A surface crowded with arginine and lysine, with aromatic and aliphatic side chains lying among them, poses a double problem for a binder. Charged groups give up water when they are buried and need partners in return, while nonpolar groups need a shape that fits. The target here, small ribosomal subunit protein uS4 from Methanothrix thermoacetophila, offers such a site, built mostly from helices.

Target sequence: MGYPGKSHKTYDRPRKPWEADRMANEVELIKTYGLRNKRELWKAESILRKYRRVGRMLLASKARGEARADIEAAAVINRLSRFGILKDGADLDAILSLKITDILERRLQTQVYRQGLANTIRQARQFITHGHIQVAGQRVTVPSYLVKRGDEMTIDYYAGSPLAREGHPERSSKIVARTGGSA

The binder is a nanobody (VHH) with this starting sequence: QVQLQESGGGLVQPGGSLRLSCAASGFIDDDDWMSWVRQAPGKGLEVVSDINWGDGYTYYADSVRGRFTISRDNAKNTLYLQMNSLKPEDTAVYYCAKEDPLAFGGEFDYRGPGTQVTVSS

Predicted complex (target, then binder):
Amino acid sequence: MGYPGKSHKTYDRPRKPWEADRMANEVELIKTYGLRNKRELWKAESILRKYRRVGRMLLASKARGEARADIEAAAVINRLSRFGILKDGADLDAILSLKITDILERRLQTQVYRQGLANTIRQARQFITHGHIQVAGQRVTVPSYLVKRGDEMTIDYYAGSPLAREGHPERSSKIVARTGGSA
Amino acid sequence: QVQLQESGGGLVQPGGSLRLSCAASGFIDDDDWMSWVRQAPGKGLEVVSDINWGDGYTYYADSVRGRFTISRDNAKNTLYLQMNSLKPEDTAVYYCAKEDPLAFGGEFDYRGPGTQVTVSS
Repeated sequence: MGYPGKSHKTYDRPRKPWEADRMANEVELIKTYGLRNKRELWKAESILRKYRRVGRMLLASKARGEARADIEAAAVINRLSRFGILKDGADLDAILSLKITDILERRLQTQVYRQGLANTIRQARQFITHGHIQVAGQRVTVPSYLVKRGDEMTIDYYAGSPLAREGHPERSSKIVARTGGSA
Repeated sequence: QVQLQESGGGLVQPGGSLRLSCAASGFIDDDDWMSWVRQAPGKGLEVVSDINWGDGYTYYADSVRGRFTISRDNAKNTLYLQMNSLKPEDTAVYYCAKEDPLAFGGEFDYRGPGTQVTVSS
């Protein structure tokens, strides 16, 4: 044994700071993005792990000179770029630098809130699940729907929704919030 | 690229049990989530349960917690749902689904045709 104490100092047991920091970060992300629970966060984390693994595998294949690696790399980059997760001109190394927030920002729920169609992130979720939101003219009821780059300006109230009418009480509350927050 | 086929549905009395299976053809990544989703007549889709394909971590909707058990067999590429203490409100078409929001479609990018479960006296 050698040390009478713990892994850090001899007088006290080390805390589990990585667990506390992780839990606090998860709580903050769930609150910020209006996620229903940790399940939605874990699913976004799974996407990130998957594409980081794909990115590492493709980098290795390119280093070995495998001809198909360039085609496959372009396809992955194009897919992530199409969803606005990667910036224009990104390369495979950019995939390894992605953060969970790069994915969460692309959720329809987030976009509805950011654009002022809802007063709160929770209200944005409600509007989507109740069928009040359209993307590119189609009603979308899934809060986790990932908005493609270029589709941001096609997000609007669904034409068949009462919220499509000017003067609707919930829409009036939203207009006030947009006026109050807009520069 | 993944094809899913549900089976094991049928007619069962309240309090009974059924075991649903979902055969997958194609690759399922260890980071993918597989789900059972149901649709009762005239209702929207409800996620019943999820499982992470690699580590087996699970999630259950409150309406089924304690009664249903999701599992998978990676070697057989098969997802299962053991349904116990069935109630009439469990009557629905049950779908097996793989979630990949970056694939075409956006909601449940791959799902089977479904299997009918009817809980009735």

All structures and outcomes below are computed rather than measured, with binding predicted from a model's assessment of the interface. Residues are numbered sequentially along each chain, not by an antibody scheme. Each design adds a mutation to the template, meaning the best design so far.

## Design 1: D29W

Binder Asp29, in CDR1, lies against target Lys50 and forms a salt bridge with Arg53. What happens when tryptophan takes its place?

Predicted affinity decreases, and the starting design remains the template. The mutant has no reliable modelled pose, but a likely cost is the loss of the negative charge that paired with Arg53.

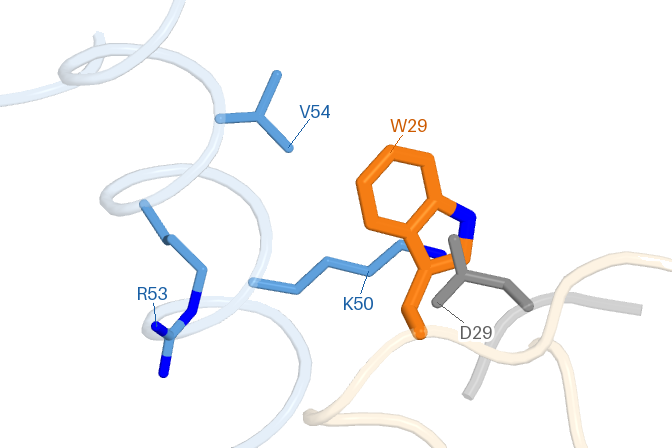
D29W is shown with the old side chain in gray, the new one in orange, and target Lys50, Arg53 and Val54 in blue. Only one of the repeated predictions is pictured each time, with dashes for its possible hydrogen bonds; a bond that most other predictions lack is treated as absent in the text.

## Design 2: L102R

In the binder's CDR3, Leu102 rests on target Tyr51, Arg79, Phe83 and Leu146. How does arginine fare here?

Computed binding goes down, so leucine stays. The new complex is too uncertain to inspect. Plausibly, a positive charge is a poor match for a largely nonpolar patch that already has an arginine of its own.

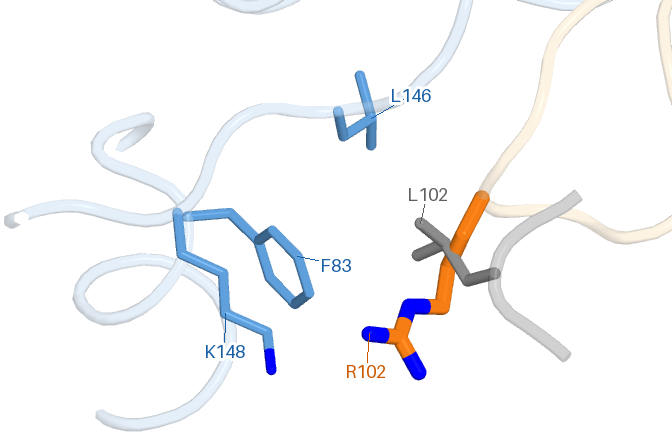
L102R, with the old binder laid onto the new pose, near target Phe83, Leu146 and Lys148.

## Design 3: P101M

Binder Pro101, also in CDR3, touches target Ile47. What does a longer, flexible methionine do?

Predicted affinity probably decreases, and the template is unchanged. No dependable pose emerges. Proline restricts the backbone, so replacing it may loosen the loop even though methionine is also nonpolar.

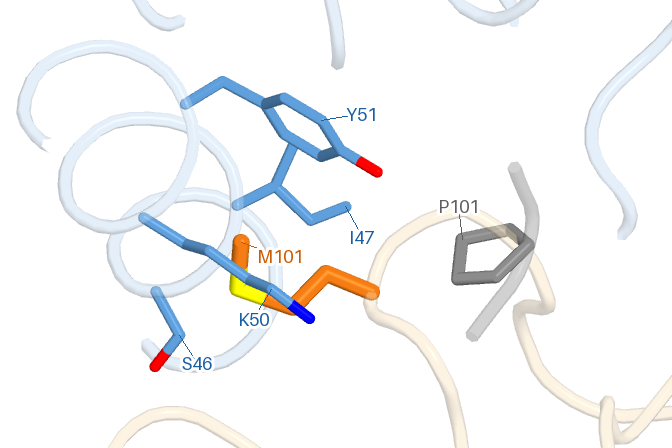
P101M, with the old binder superimposed on the new pose, beside target Ser46, Ile47, Lys50 and Tyr51.

## Design 4: F104L

Phe104 in the binder's CDR3 makes no consistent contact with the target. Does changing it to leucine matter?

Computed binding goes up sharply, and F104L enters the template. The pose shifts, and Leu104 settles among target Ile47, Tyr51, Arg79, Phe83, Ile85 and Leu146. Binder Leu102 leaves Arg79 and Phe83, now lying against target Lys50 and making a backbone hydrogen bond to Tyr51, while binder Pro101 gains contact with target Ser46. The branched leucine seems to fit a hydrophobic hollow that the larger, flat ring could not use.

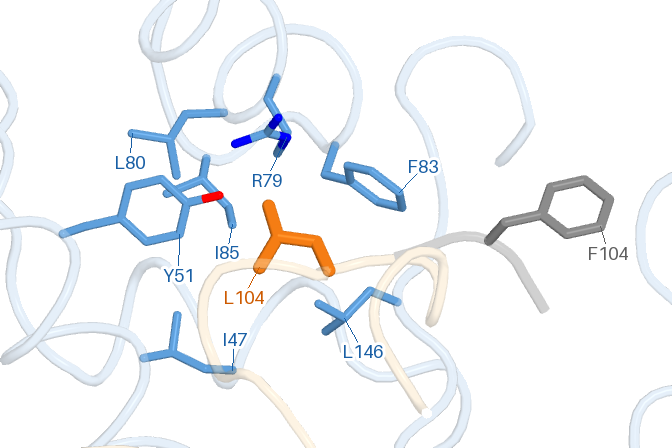
F104L, with the old binder laid onto the new pose, among target Ile47, Tyr51, Arg79, Phe83, Ile85 and Leu146.

## Design 5: Y59Q

Binder Tyr59, in CDR2, lies against target Arg39. What follows from trading its ring for the amide of glutamine?

Predicted affinity decreases, and tyrosine is kept. Gln59 still touches Arg39 and adds a hydrogen bond to target Asn37. Elsewhere, target Ser46 loses its hydrogen bond with binder Trp33 and gains one with the backbone of binder Asp31. An aromatic face may suit arginine better than a small polar group does.

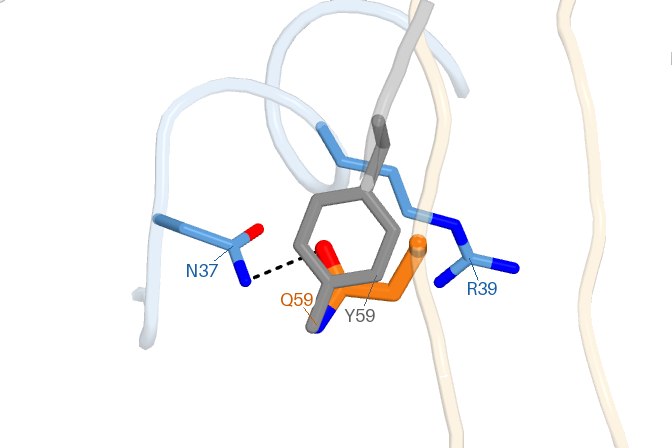
Y59Q beside target Asn37 and Arg39.

## Design 6: L104W

Binder Leu104 occupies the hollow around target Ile47, Tyr51 and Phe83. How does tryptophan, with more nonpolar surface, compare?

Computed binding goes down steeply, so Leu104 stays. In a shifted pose, Trp104 lies on target Val142 and Tyr145 instead, and binder Asp32 and Asp100 lose their salt bridges to target Lys50. Like phenylalanine, tryptophan appears too bulky for the hollow.

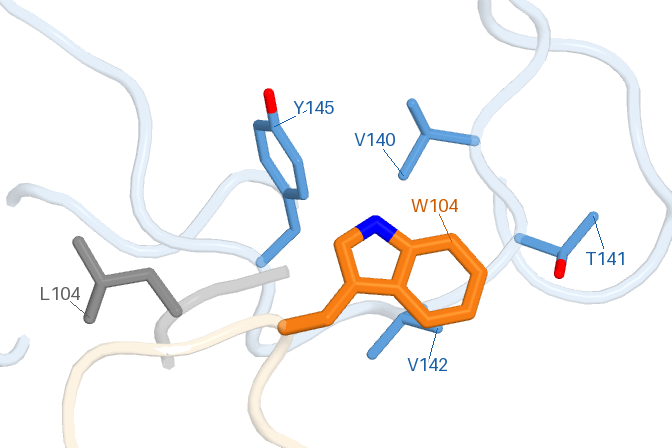
L104W, with the old binder overlaid on the new pose, near target Val142 and Tyr145.

## Design 7: W33I

Trp33 in the binder's CDR1 contacts target Trp42, Lys43 and Ser46, with a hydrogen bond to the serine. What is the effect of isoleucine?

Predicted affinity decreases, and the mutation is dropped. Ile33 still touches Trp42 and Lys43, but its side chain cannot form the hydrogen bond. The pose moves and CDR1's salt bridges rearrange, with binder Asp29 losing target Arg53. The indole's breadth and its NH group probably help position this loop.

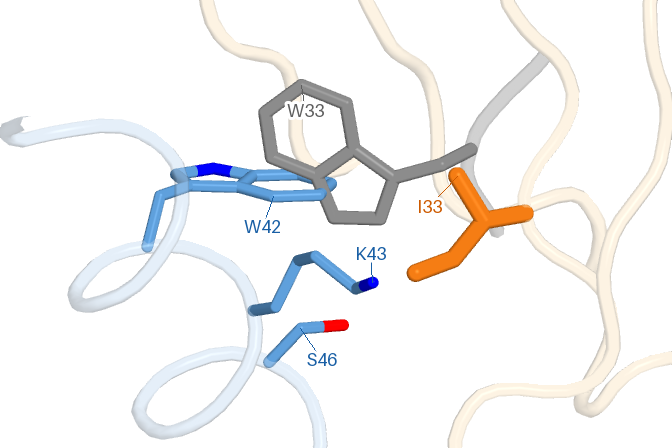
W33I with target Trp42, Lys43 and Ser46.

## Design 8: Y59T

Suppose binder Tyr59, the CDR2 neighbour of target Arg39, becomes a short, branched threonine. What is the result?

Computed binding goes down, leaving the template as it was. Thr59 retains contact with Arg39, and binder Tyr57 gains a hydrogen bond to target Trp42. Since glutamine and threonine both reach Arg39 and both fall short, the ring itself probably matters, perhaps through a cation–π interaction.

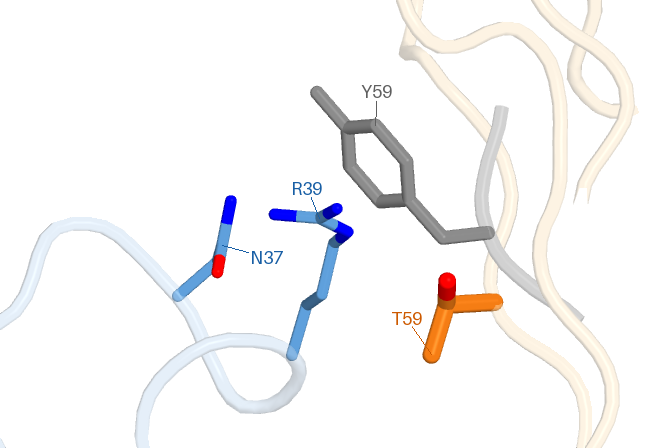
Y59T next to target Asn37 and Arg39.

## Design 9: Y57R

Binder Tyr57, in CDR2, leans on target Trp42. How does arginine perform in its place?

Predicted affinity increases, and Y57R joins F104L in the template. Arg57 keeps the Trp42 contact and forms a salt bridge with target Glu45. It also comes near target Arg22 and Arg49, but the new pairing apparently outweighs that repulsion. Even a basic surface can offer a local partner for a positive charge.

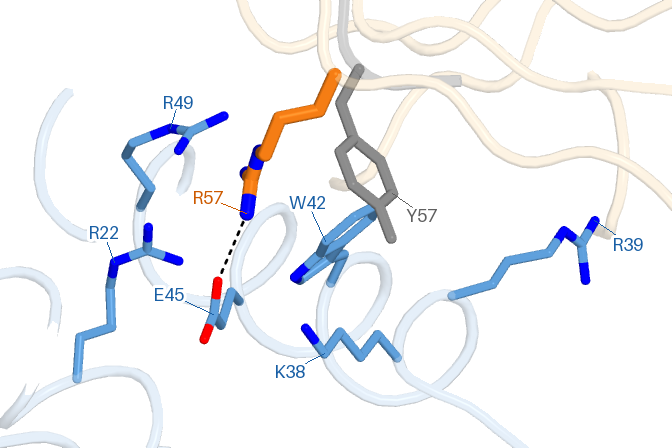
Y57R among target Arg22, Trp42, Glu45 and Arg49.

## Design 10: D32Y

Asp32 in the binder's CDR1 forms a salt bridge with target Lys50. What comes of substituting tyrosine?

There is a large decrease in predicted affinity, and Asp32 is retained. The mutant cannot be placed on the target with confidence. The lost charge pair is the simplest explanation, though the added bulk may contribute.

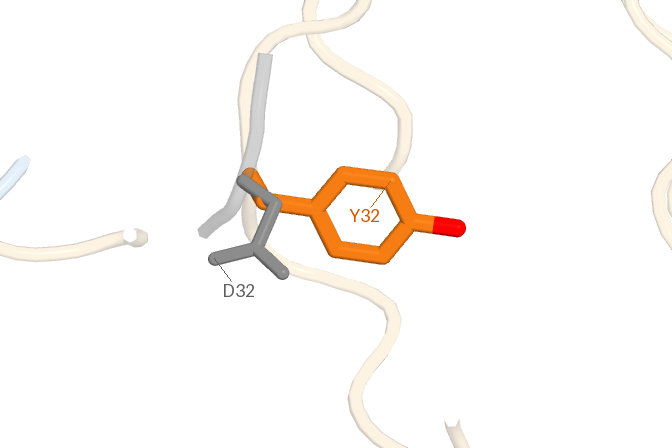
D32Y, with the old binder laid onto the new pose and no target residue close enough to draw.

## Design 11: A103G

Binder Ala103 sits between the CDR3 leucines and has no lasting target contact. Does removing its methyl group make a difference?

Computed binding is about the same, so the template keeps alanine. Gly103 has no stable partner either. Contacts appear elsewhere, including a salt bridge from binder Asp29 to target Lys50, without a net benefit. The methyl group seems to contribute little.

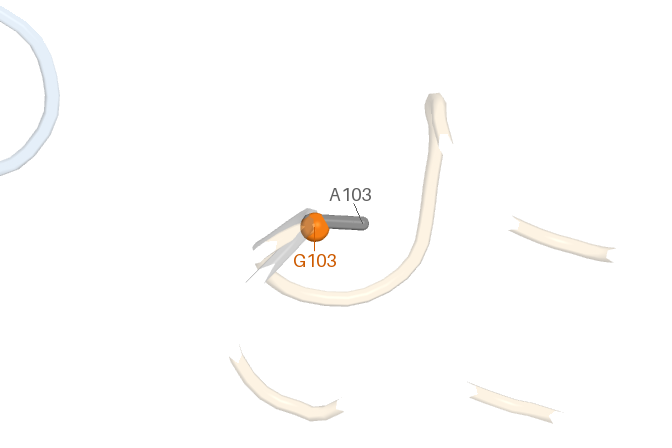
A103G, with no target residue near enough to be shown.

## Design 12: L104A

In the current template, binder Leu104 touches target Ile47, Tyr51, Arg79, Leu80, Phe83, Ile85 and Leu146. What if it shrinks to alanine?

Predicted affinity decreases greatly, and leucine remains. There is no trustworthy pose, but a methyl group would presumably leave the hollow mostly empty. Together with phenylalanine and tryptophan, this suggests a narrow preference for size and shape.

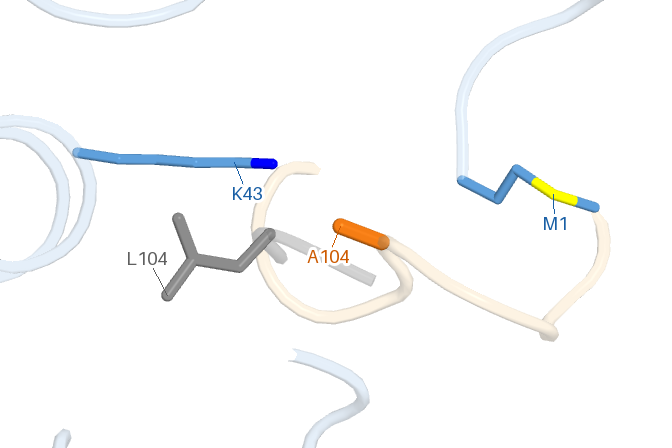
L104A, with the old binder superimposed on the new pose, near target Met1 and Lys43.

## Design 13: T58Y

Binder Thr58, in CDR2, only grazes target Trp42. What does the larger tyrosine do?

Predicted affinity is essentially unchanged, and the mutation is not carried forward. Tyr58 also just brushes Trp42, which suggests that this position is poorly placed to engage the target. New contacts elsewhere, such as a salt bridge from binder Asp62 to target Arg36, bring no evident advantage.

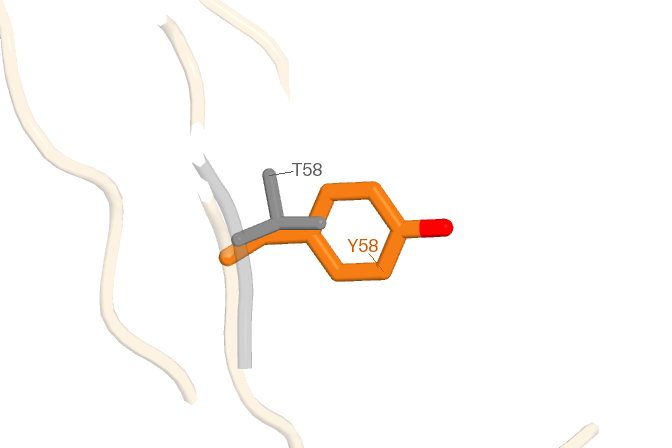
T58Y, with no target residue within drawing distance.

## Design 14: E99D

Glu99 in the binder's CDR3 pairs with target Lys43. Aspartate has the same charge and is one methylene shorter, so how does it compare?

Computed binding goes down, and glutamate stays. Asp99 still bridges to Lys43, but binder Asp100 loses its salt bridge to target Lys50 and binder Pro101 leaves target Ser46. New bridges from CDR1 to target Arg13 do not make up the difference. Reaching Lys43 with a shorter side chain may pull CDR3 out of position.

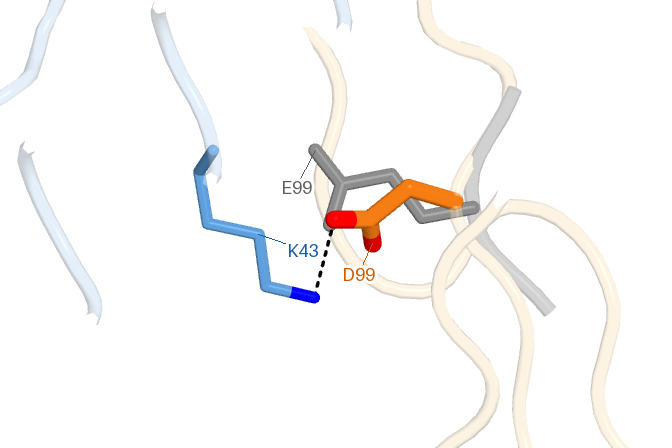
E99D beside target Lys43.

## Design 15: P101Q

Binder Pro101 now rests against target Ser46, Ile47 and Lys50. What happens with glutamine, which can form hydrogen bonds?

Computed binding goes down by a wide margin, so proline is kept. Gln101 touches Ile47 and hydrogen-bonds to its backbone, but binder Leu104 loses contact with Ile47 and binder Asp100 loses its bridge to Lys50. As methionine hinted, proline may hold the loop in a shape that serves its neighbours.

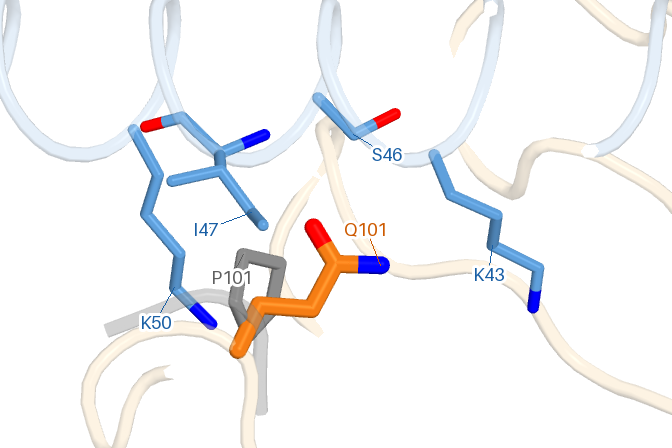
P101Q with target Lys43, Ser46, Ile47 and Lys50.

## Design 16: D100W

Binder Asp100, in CDR3, makes a salt bridge with target Lys50. How does the interface respond to tryptophan here?

Predicted affinity decreases sharply, and the template stands. The pose is too uncertain to give contacts. As with D32Y, an aromatic residue replaces an acidic partner of Lys50, so lost charge, crowding or both could be responsible.

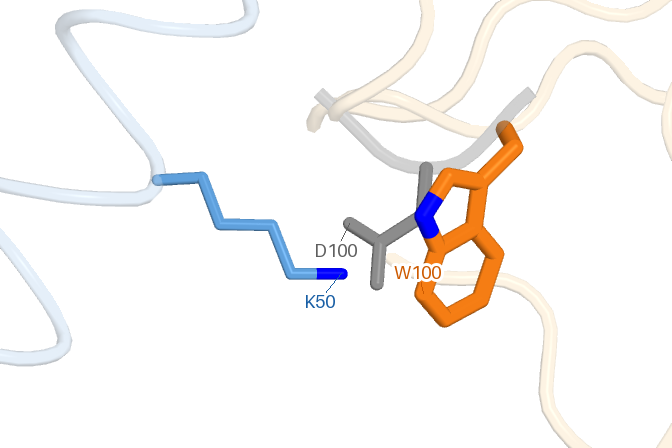
D100W near target Lys50.

## Design 17: N52D

Asn52 in the binder's CDR2 makes only glancing contact with target Ser46 and Arg49. What does a negative charge of similar shape do?

Computed binding holds roughly level, and Asn52 stays. Asp52 forms a salt bridge with Arg49, while elsewhere binder Asp29 loses contact with target Lys50 and CDR1 gains contacts near the target's N-terminus. The new bridge may only repay the cost of stripping water from its charges.

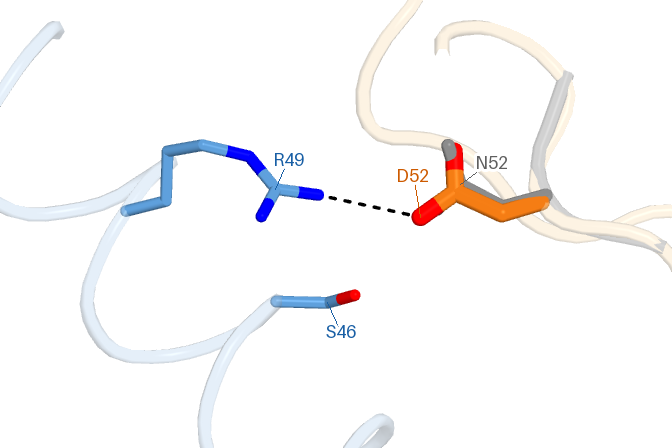
N52D, with the old binder overlaid on the new pose, beside target Ser46 and Arg49.

## Design 18: D55A

Binder Asp55, in CDR2, has a salt bridge to target Arg49. What is the outcome of replacing it with alanine?

Predicted affinity increases, and D55A is adopted. Ala55 has no persistent target contact, so the contacts do not explain the gain. Binder Asp31 also pairs with Arg49, which may make Asp55 dispensable.

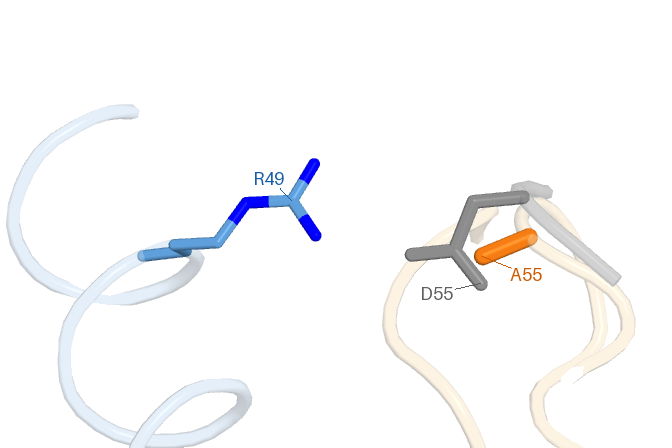
D55A near target Arg49.

## The resulting nanobody

The best design overall is D55A/Y57R/F104L, with a confidently modelled interface and computed binding far above that of the start.

Final sequence: QVQLQESGGGLVQPGGSLRLSCAASGFIDDDDWMSWVRQAPGKGLEVVSDINWGAGRTYYADSVRGRFTISRDNAKNTLYLQMNSLKPEDTAVYYCAKEDPLALGGEFDYRGPGTQVTVSS

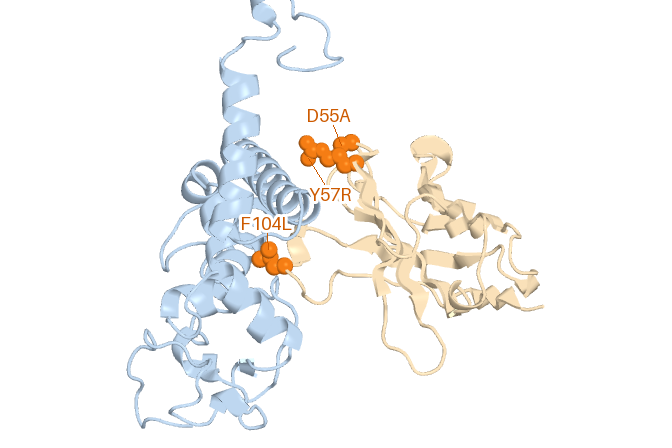
The whole final complex, with the target in pale blue, the binder in pale orange and the side chains changed by D55A/Y57R/F104L as orange spheres.

## What this target wants

The predictions favor a fitted hydrophobic anchor in CDR3. Leucine at binder position 104 fills the hollow around target Ile47, Tyr51 and Phe83, where alanine and both aromatic residues tried do much worse. Beside it, the preferred binder residues are a rigid Pro101 and a nonpolar Leu102.

Around this anchor, they favor well-placed acids. Binder Asp32 and Asp100 pair with target Lys50, binder Asp29 with target Arg53, and binder Glu99, whose length appears to matter, with target Lys43. Binder Asp31 and Asp50 also form modelled salt bridges, though neither was varied. Toward target Arg39, Trp42 and Ser46, the favored binder residues are aromatic Trp33 and Tyr59, along with an Arg57 that reaches target Glu45.

The predictions argue against aromatic replacements for the acids at binder positions 29, 32 and 100, against arginine at 102, and against flexible side chains at 101. They also give no reason to add acid wherever the target is basic: a further partner for target Arg49 at position 52 changes little, and computed binding goes up when the one at position 55 becomes alanine.